User: How does a small protein grip a site that mixes aromatic and aliphatic side chains with charged ones, when covering a polar group costs it the water it was bonded to? The target is the L-amino acid N-acyltransferase YncA from Marininema, and the binder is a 63-residue minibinder.

Target sequence: MIIRKATIDDTSNIAKVQVESWRSTYSGFIPADYLDSLSLSEKEALWHKVISANKSSTYVVEIPSHQVIGFVNGGPEQTGAFPYSHELYAIYILKEYQQQGLGIRLFQELAKDGIHSFVVWVLAQNPSREFYKYLGGRKIATEMVTIGGVNLEEVAYGITLTKMK

Starting binder: MKTAEMRIGKKRYKFVSENDILDVYVDGKKAPNSYEMSIPNVVMDLIDLRPYVIKEYFPELWD

Backbone model:
Amino acid sequence: MIIRKATIDDTSNIAKVQVESWRSTYSGFIPADYLDSLSLSEKEALWHKVISANKSSTYVVEIPSHQVIGFVNGGPEQTGAFPYSHELYAIYILKEYQQQGLGIRLFQELAKDGIHSFVVWVLAQNPSREFYKYLGGRKIATEMVTIGGVNLEEVAYGITLTKMK
Amino acid sequence: MKTAEMRIGKKRYKFVSENDILDVYVDGKKAPNSYEMSIPNVVMDLIDLRPYVIKEYFPELWD
């Protein structure tokens, strides 16, 4: 498996991974009709804008067949609400490739070059929040969101990294 | 009609979608523009790309 920086040629594959991962991850606590209404073409357009703007960093993991099976995106923390310089905006790995250490490898690529701190927001019911705790994340905030008529809790984790050489 | 509501930074955003037209409220005040987009995509993007999505799709509402 190869981890590399994304290009605009990866836009469709990143969108597919995101939509598929949302449906598999949030099934059972975000309403199914809400998840079924996700638009692949809208996600392709969003990721094209994100990658083209080059104001964040995006990495993909691909298998030898050149299929993209996961990605990470992150950049500056833009609200100023926390003493953390960066934010992990998204990380997804297709379910069949999970629990193989790929999440850590993707996060390490994002965190290289002296970046020392990240905030990540995650729905409290998302079992993947355990990944952020494993990275040494500490709960720094909670908020409520309303999605599809359902009130859900979000948790922010602050992750402080040891300096890398 | 679908709605979603969340706080981002210091502001509370409410999204109201009907017939693929999205209205946005910031701290209870309706923004003047309407948008052609699906609320599930907006909300899920805000889960993943939180302030970037506001700056990209609703730049007049950010500060």
């Amino acid at each position: 498996m190869i981890i590399r920086k994304a290009t605009i040629d990866d836009t469709s594959n990143i969108a597919k991974v995101q939509v598929e991962s949302w449906r598999s991850t949030y099934s059972g606590f975000i309403p199914a009709d809400y998840l079924d209404s996700l638009s692949l073409s809208e996600k392709e357009a969003l990721w094209h804008k994100v990658i083209s703007a080059n104001k964040s960093s995006t990495y993909v993991v691909e298998i030898p067949s050149h299929q993209v099976i996961g990605f990470v995106n992150g950049g500056p923390e833009q609200t100023g609400a926390f003493p953390y310089s960066h934010e992990l905006y998204a990380i997804y790995i297709l379910k069949e490739y999970q629990q193989q250490g790929l999440g850590i490898r993707l996060f390490q690529e994002l965190a290289k070059d002296g970046i020392h701190s990240f905030v990540v927001w995650v729905l409290a019911q998302n079992p993947s929040r355990e990944f952020y705790k494993y990275l040494g994340g500490r709960k720094i905030a909670t908020e409520m969101v309303t999605i599809g008529g359902v009130n859900l809790e979000e948790v922010a984790y602050g992750i402080t990294l040891t300096k890398m050489k | 009609m679908k709605t979603a509501e969340m706080r981002i930074g210091k502001k509370r955003y409410k999204f109201v979608s009907e017939n693929d037209i999205l209205d946005v409220y910031v701290d209870g005040k309706k923004a003047p523009n309407s948008y052609e987009m699906s609320i599930p995509n907006v909300v899920m993007d805000l889960i993943d790309l939180r302030p970037y999505v506001i700056k990209e799709y609703f730049p007049e509402l950010w500060d």

Expert: It has to match both shape and chemistry, which we can examine by comparing each variant with the template, the best design so far. Every structure and effect here comes from a computer prediction of the interface, with nothing measured. Replaced residues are always the binder's, and the partners they touch are the target's.

User: The first round is I47Y. Ile47, in the binder's first helix, only grazes Tyr89, Leu123, Ile147 and Glu154. What happens?

Expert: Predicted binding is weaker. The variant has no reliable placement on the target, so its contacts cannot be read. Perhaps the long, rigid tyrosine does not fit where isoleucine does.

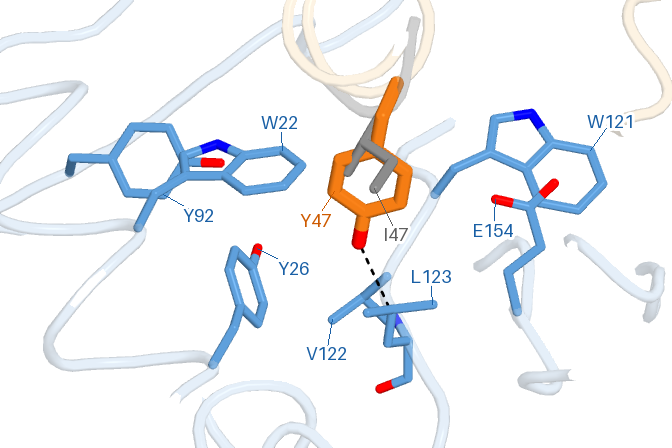
I47Y near target Trp22, Tyr92, Leu123 and Glu154, with the old side chain gray, the new one orange and target residues blue. Dashes in these pictures mark polar contacts in a single prediction; a bond that most other predictions lack is treated as absent in the text.

User: What about A4G with M6L, in the first strand? Ala4 brushes Tyr34 and Thr146, and Met6 rests on Val145.

Expert: The pair is computed to be unfavorable. Gly4 still brushes Thr146, Leu6 keeps Val145, and binder Ile47 gains contact with Ile147. These contacts do not explain the loss, though glycine may loosen the strand.

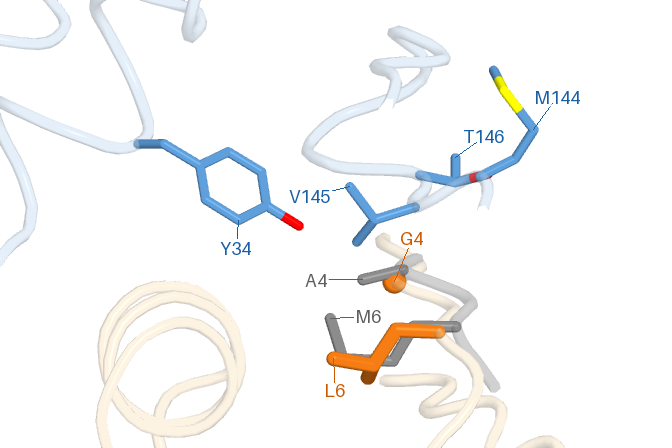
A4G and M6L beside target Tyr34, Val145 and Thr146.

User: Next come I39R and D48L, in the first helix. Ile39 hardly reaches Tyr34, while Asp48 hydrogen-bonds to Gln18, Trp22 and Tyr92 and lies against Ala90 and Tyr92.

Expert: Predicted binding is far weaker, and no dependable pose emerges. Leucine cannot make aspartate's hydrogen bonds, a plausible cause, but the arginine may contribute too.

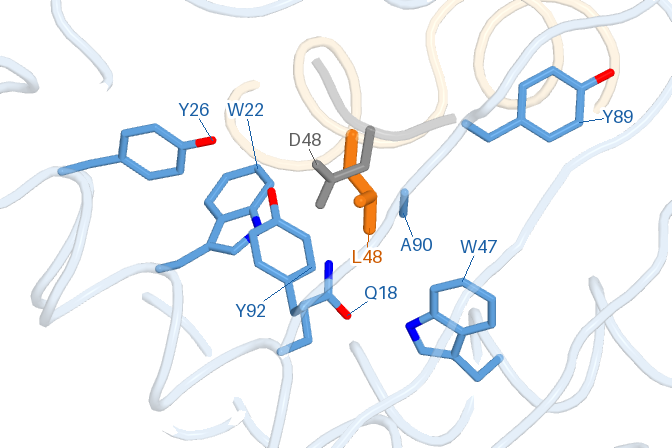
D48L among target Gln18, Trp22, Ala90 and Tyr92.

User: And N41Y with Y57F? Asn41, in the first helix, nestles against Leu38, Ser39, Glu42 and Lys43, hydrogen-bonding to the last three. Tyr57, in the second helix, touches Leu46.

Expert: Together they are computed to be unfavorable. Tyr41 only skims Glu42 and Lys43, Phe57 shifts to Lys49, and binder Pro51 picks up Thr79. Losing asparagine's compact polar contacts probably matters, although the two effects cannot be separated.

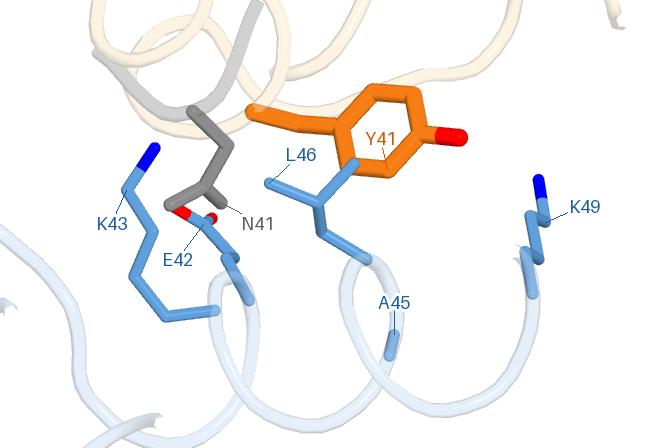
N41Y near target Glu42, Lys43 and Leu46, with the old binder overlaid on the new pose.

User: How do P40A and Y52F fare? Pro40, early in the first helix, sits against Tyr34 and Ser37. Tyr52, in the second, leans on Val50.

Expert: Predicted binding is stronger, and this pair enters the template. Ala40 keeps Tyr34, while Phe52 has no consistent partner. The contacts offer no clear reason for the gain, and neither replacement can be credited alone.

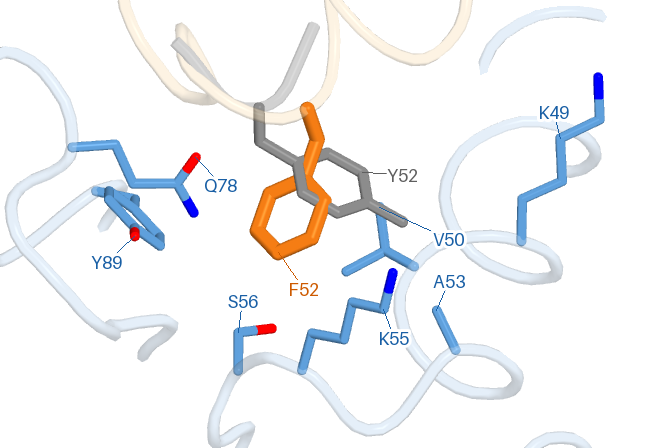
Y52F near target Lys49, Val50 and Ala53.

User: Suppose I47Y is made on this template, where Ile47 lightly touches Ile147 and Glu154.

Expert: It is computed to be strongly unfavorable, again without a trustworthy pose. Two backgrounds now suggest that a lightly touching side chain need not have room for a ring.

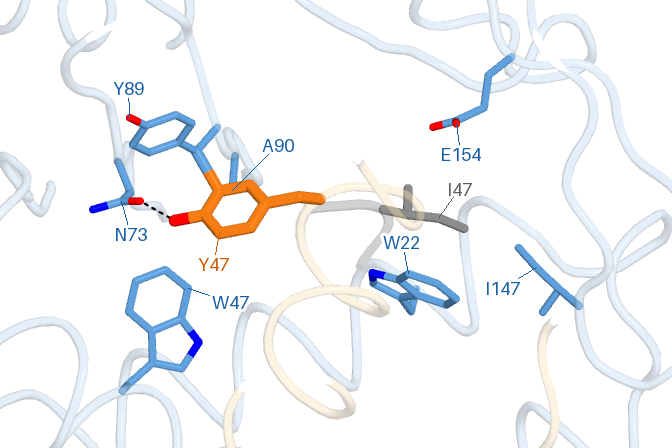
I47Y near target Trp22, Tyr89, Ile147 and Glu154.

User: What does A40I do, given that Ala40 rests on Tyr34?

Expert: It makes predicted binding much weaker, and the binder's position becomes uncertain. Isoleucine branches right beside the backbone and may crowd a spot that accommodates alanine or proline's compact ring.

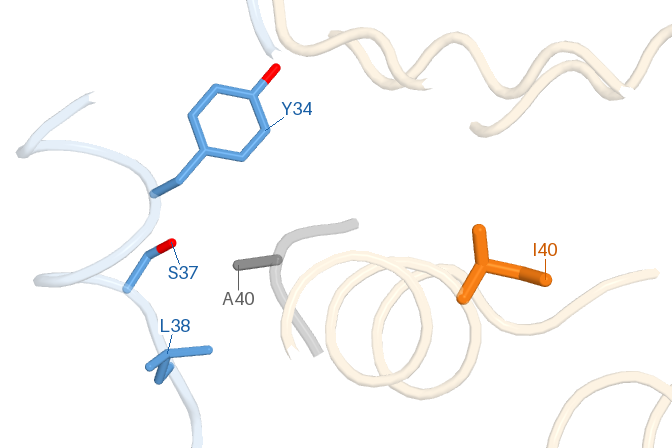
A40I beside target Tyr34, Ser37 and Leu38, with the variant overlaid on the earlier pose.

User: Then A4W, in the first strand. Ala4 makes only glancing contact with Thr146 and Ile147.

Expert: The change is computed to be highly unfavorable, with no convincing complex. The bulky indole might disturb the neighboring backbone pairing between binder Glu5 and target Thr146.

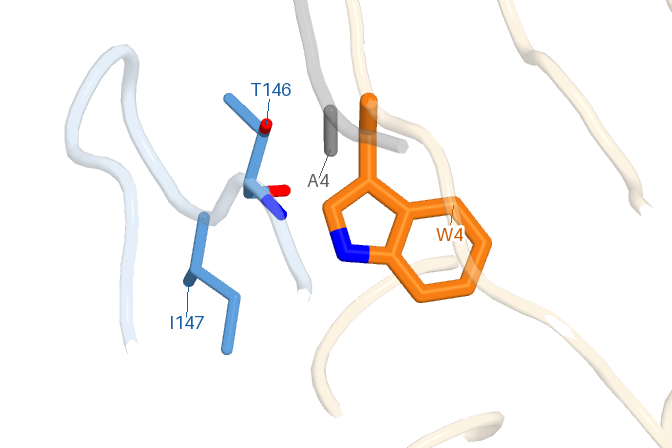
A4W beside target Thr146 and Ile147.

User: What of M44A? Met44, midway along the first helix, lies against Trp22 and Leu38.

Expert: This is computed to be favorable and joins the template. Ala44 retains Trp22. Binder Arg12 gains a hydrogen bond to the backbone of target Met144, while binder Arg50 leaves Trp121. A methyl group may let the helix settle more comfortably than a long, flexible methionine does.

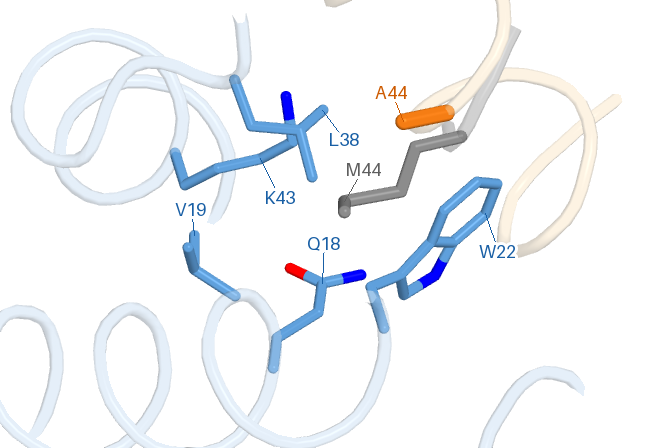
M44A near target Trp22, Leu38 and Lys43.

User: A44G then removes the methyl that touches Trp22. With what result?

Expert: Far weaker predicted binding. Gly44 scarcely meets Trp22 and Lys43. Binder Arg50 regains Trp121, but Arg12 loses its bond to Met144, and Asn41 loses those to Ser37 and Lys43. The methyl probably supplies both useful packing and helix stability.

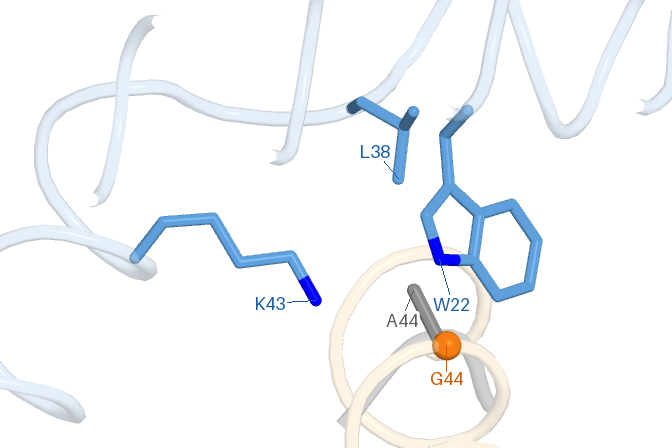
A44G beside target Trp22, Leu38 and Lys43.

User: How about D45W? Asp45, in the same helix, forms a salt bridge with Lys43 and touches Leu46.

Expert: Predicted binding comes out weaker. Trp45 lies against both residues, and contacts appear elsewhere with target Glu42, Trp121 and Gln78. However, the salt bridge is gone, along with the same Arg12 and Asn41 bonds as in the previous round. Added surface apparently cannot make up for these polar interactions.

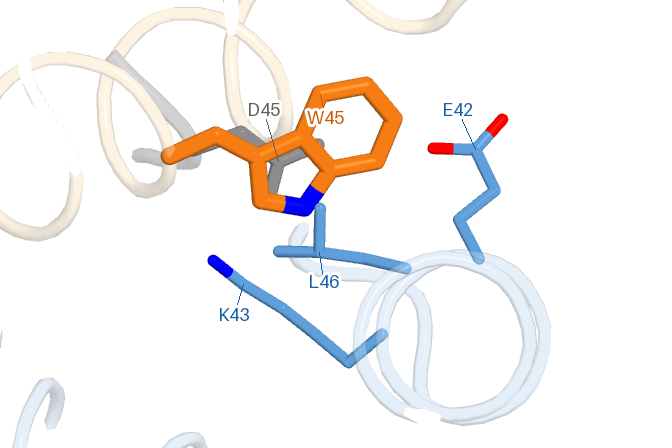
D45W beside target Glu42, Lys43 and Leu46.

User: Next is P51A, at the start of the second helix, where Pro51 touches Gln78.

Expert: The replacement is computed to be favorable and is carried forward. Ala51 keeps Gln78, binder Arg50 returns to Trp121, and binder Phe52 gives up contacts it had acquired with Leu46 and Lys49. Removing proline's backbone constraint may help the adjoining loop position Arg50.

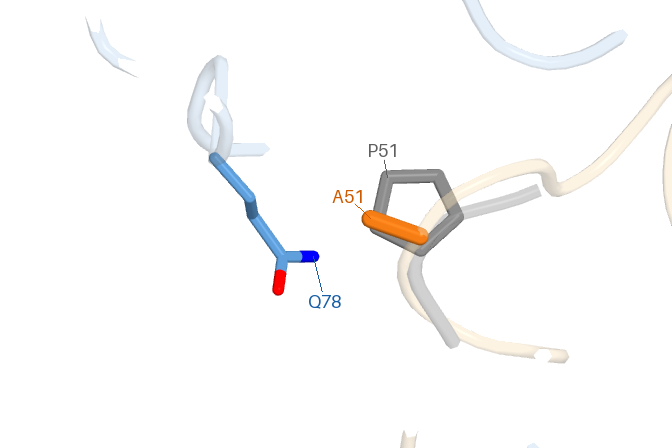
P51A beside target Gln78.

User: What about N41G with R50N? Asn41 now hydrogen-bonds to Lys43 and the backbones of Ser37 and Ser39. Arg50, in the loop between the helices, rests on Trp121 and pairs with Glu154.

Expert: Predicted binding is much weaker, with no credible pose. Glycine has no side chain to hydrogen-bond, and asparagine lacks arginine's reach and charge. Either loss could be responsible.

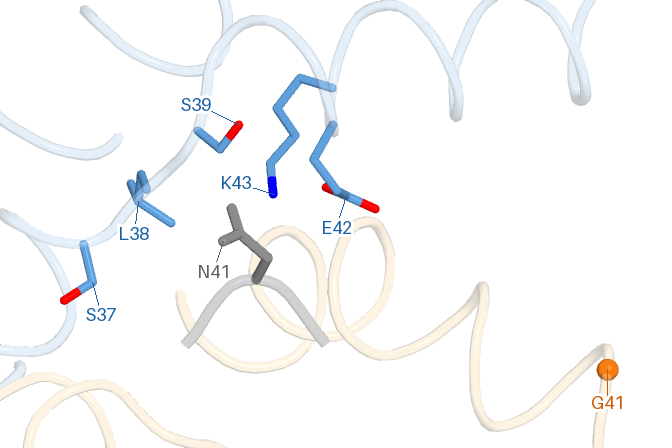
N41G near target Ser37, Ser39, Glu42 and Lys43, with the variant overlaid on the earlier pose.

User: And A44W, replacing the alanine against Trp22?

Expert: That is computed to be very unfavorable. Trp44 reaches Trp22, Tyr26, Leu35 and Leu38 and hydrogen-bonds to the Tyr34 backbone. Yet binder Asn41 loses Leu38 and its Ser37 bond, and Arg12 loses Met144. The ring seems to win its own contacts by displacing others, so touching more does not guarantee a better fit.

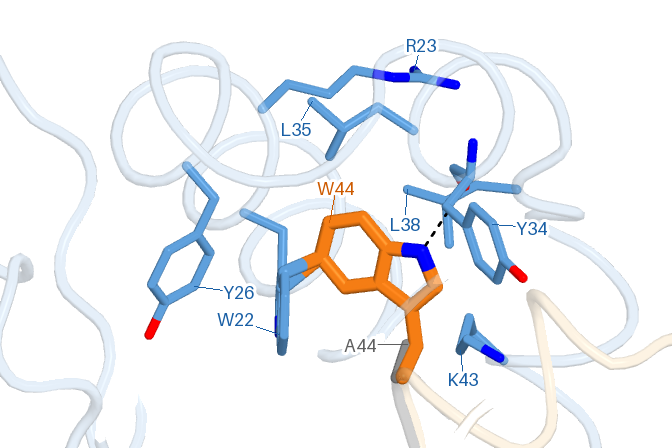
A44W among target Trp22, Tyr26, Tyr34, Leu35 and Leu38.

User: Consider R12L with A40G. Arg12, in the second strand, forms a salt bridge with Glu143 and bonds to the Met144 backbone. Ala40 touches Tyr34.

Expert: The combination gives far weaker predicted binding and no well-defined placement. Leucine cannot supply either polar interaction, and glycine removes a packing methyl while loosening the helix. Their shares of the loss are unknown.

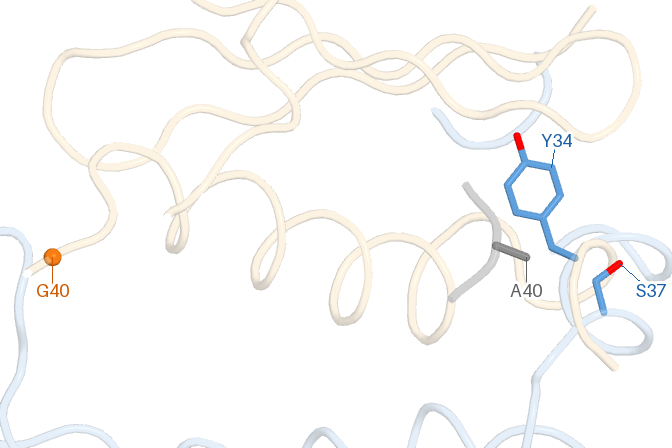
A40G beside target Tyr34 and Ser37, with the variant overlaid on the earlier pose.

User: What does D48F do? Asp48 still hydrogen-bonds to Gln18, Trp22 and Tyr92.

Expert: It is computed to be strongly unfavorable. Phe48 settles against Trp22, Tyr26 and Tyr92 without those bonds. Binder Arg12 also loses Met144, despite added packing elsewhere on target Lys43, Leu46 and Leu123. This replacement stands alone, and it suggests that the pocket, though lined with aromatic rings, needs a partner for its hydrogen-bond donors.

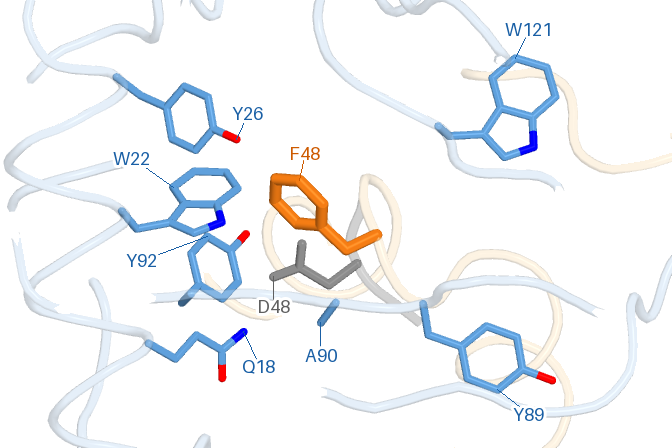
D48F among target Gln18, Trp22, Tyr26 and Tyr92.

User: How do E5R and R50I fare? Glu5, in the first strand, pairs backbone to backbone with Thr146, and Arg50 contacts Trp121 and Glu154.

Expert: Predicted binding is far weaker, and the pose is unresolved. Isoleucine cannot form the salt bridge with Glu154. Arginine at position 5 could in principle keep the backbone pairing, but its reversed charge may also matter.

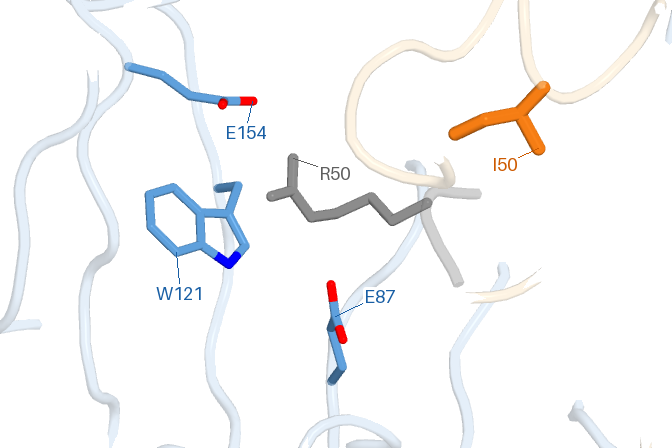
R50I near target Glu87, Trp121 and Glu154, with the variant overlaid on the earlier pose.

User: And A44E with R50L? Ala44 touches Trp22, while Arg50 again has Trp121 and Glu154.

Expert: These are computed to be highly unfavorable, leaving no reliable complex. Glutamate would bring charge and length to a seemingly tight, nonpolar spot, and leucine forfeits the salt bridge. Either may be the cause.

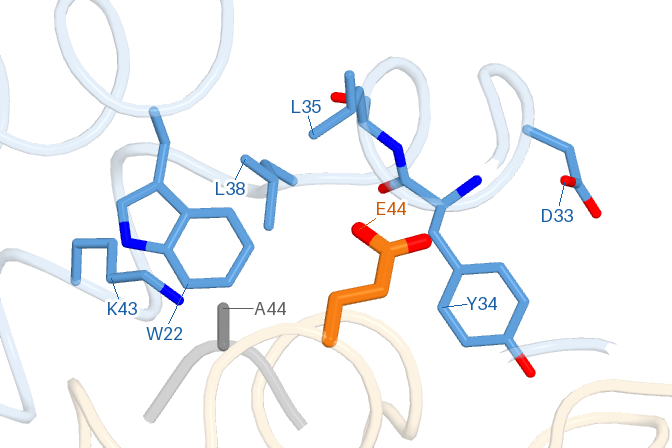
A44E near target Trp22, Tyr34 and Leu38, with the variant overlaid on the earlier pose.

User: Which design is best overall?

Expert: The template carrying P40A, M44A, P51A and Y52F. Its predicted binding is far stronger than the starting design's, and its interface is modelled with confidence.

Final binder: MKTAEMRIGKKRYKFVSENDILDVYVDGKKAPNSYEMSIANVVADLIDLRAFVIKEYFPELWD

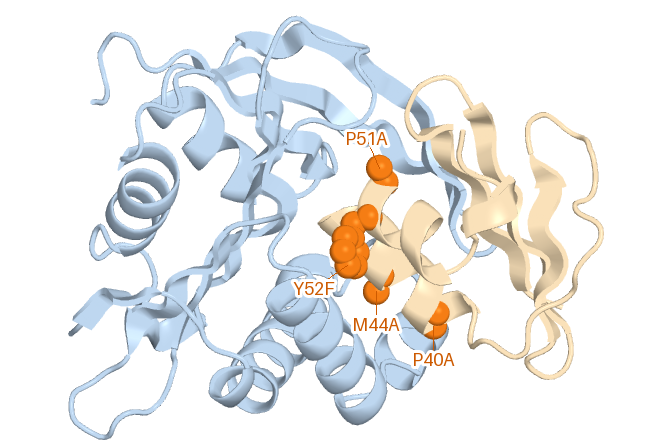
The whole final complex, with the target pale blue, the binder pale orange and side chains that differ from the start as orange spheres.

User: So what does this target want from a binder?

Expert: The predictions favor a first helix that combines small nonpolar side chains with well-placed polar ones. Binder Asp48 bonds to target Gln18, Trp22 and Tyr92, and binder Asp45 pairs with target Lys43. Alanine suits position 44 against Trp22, position 40 against Tyr34 and, in the second helix, position 51 against Gln78. Binder Leu49, never varied, covers target Leu46, Trp47 and Tyr89.

Around that core, the favored design pairs its first strand with the backbone of target Thr146 and Gly148. It keeps Asn41 for the target's Ser37 to Lys43 stretch, Arg12 for Glu143 and Met144, and Arg50 for Trp121 and Glu154. The case for these three binder residues is less direct, since each was replaced only alongside another change.

The predictions argue against large aromatic rings at binder positions 4, 44, 45, 47 and 48, isoleucine at 40 and glycine at 44. Above all, they disfavor trading a matched charge or hydrogen bond for extra hydrophobic bulk.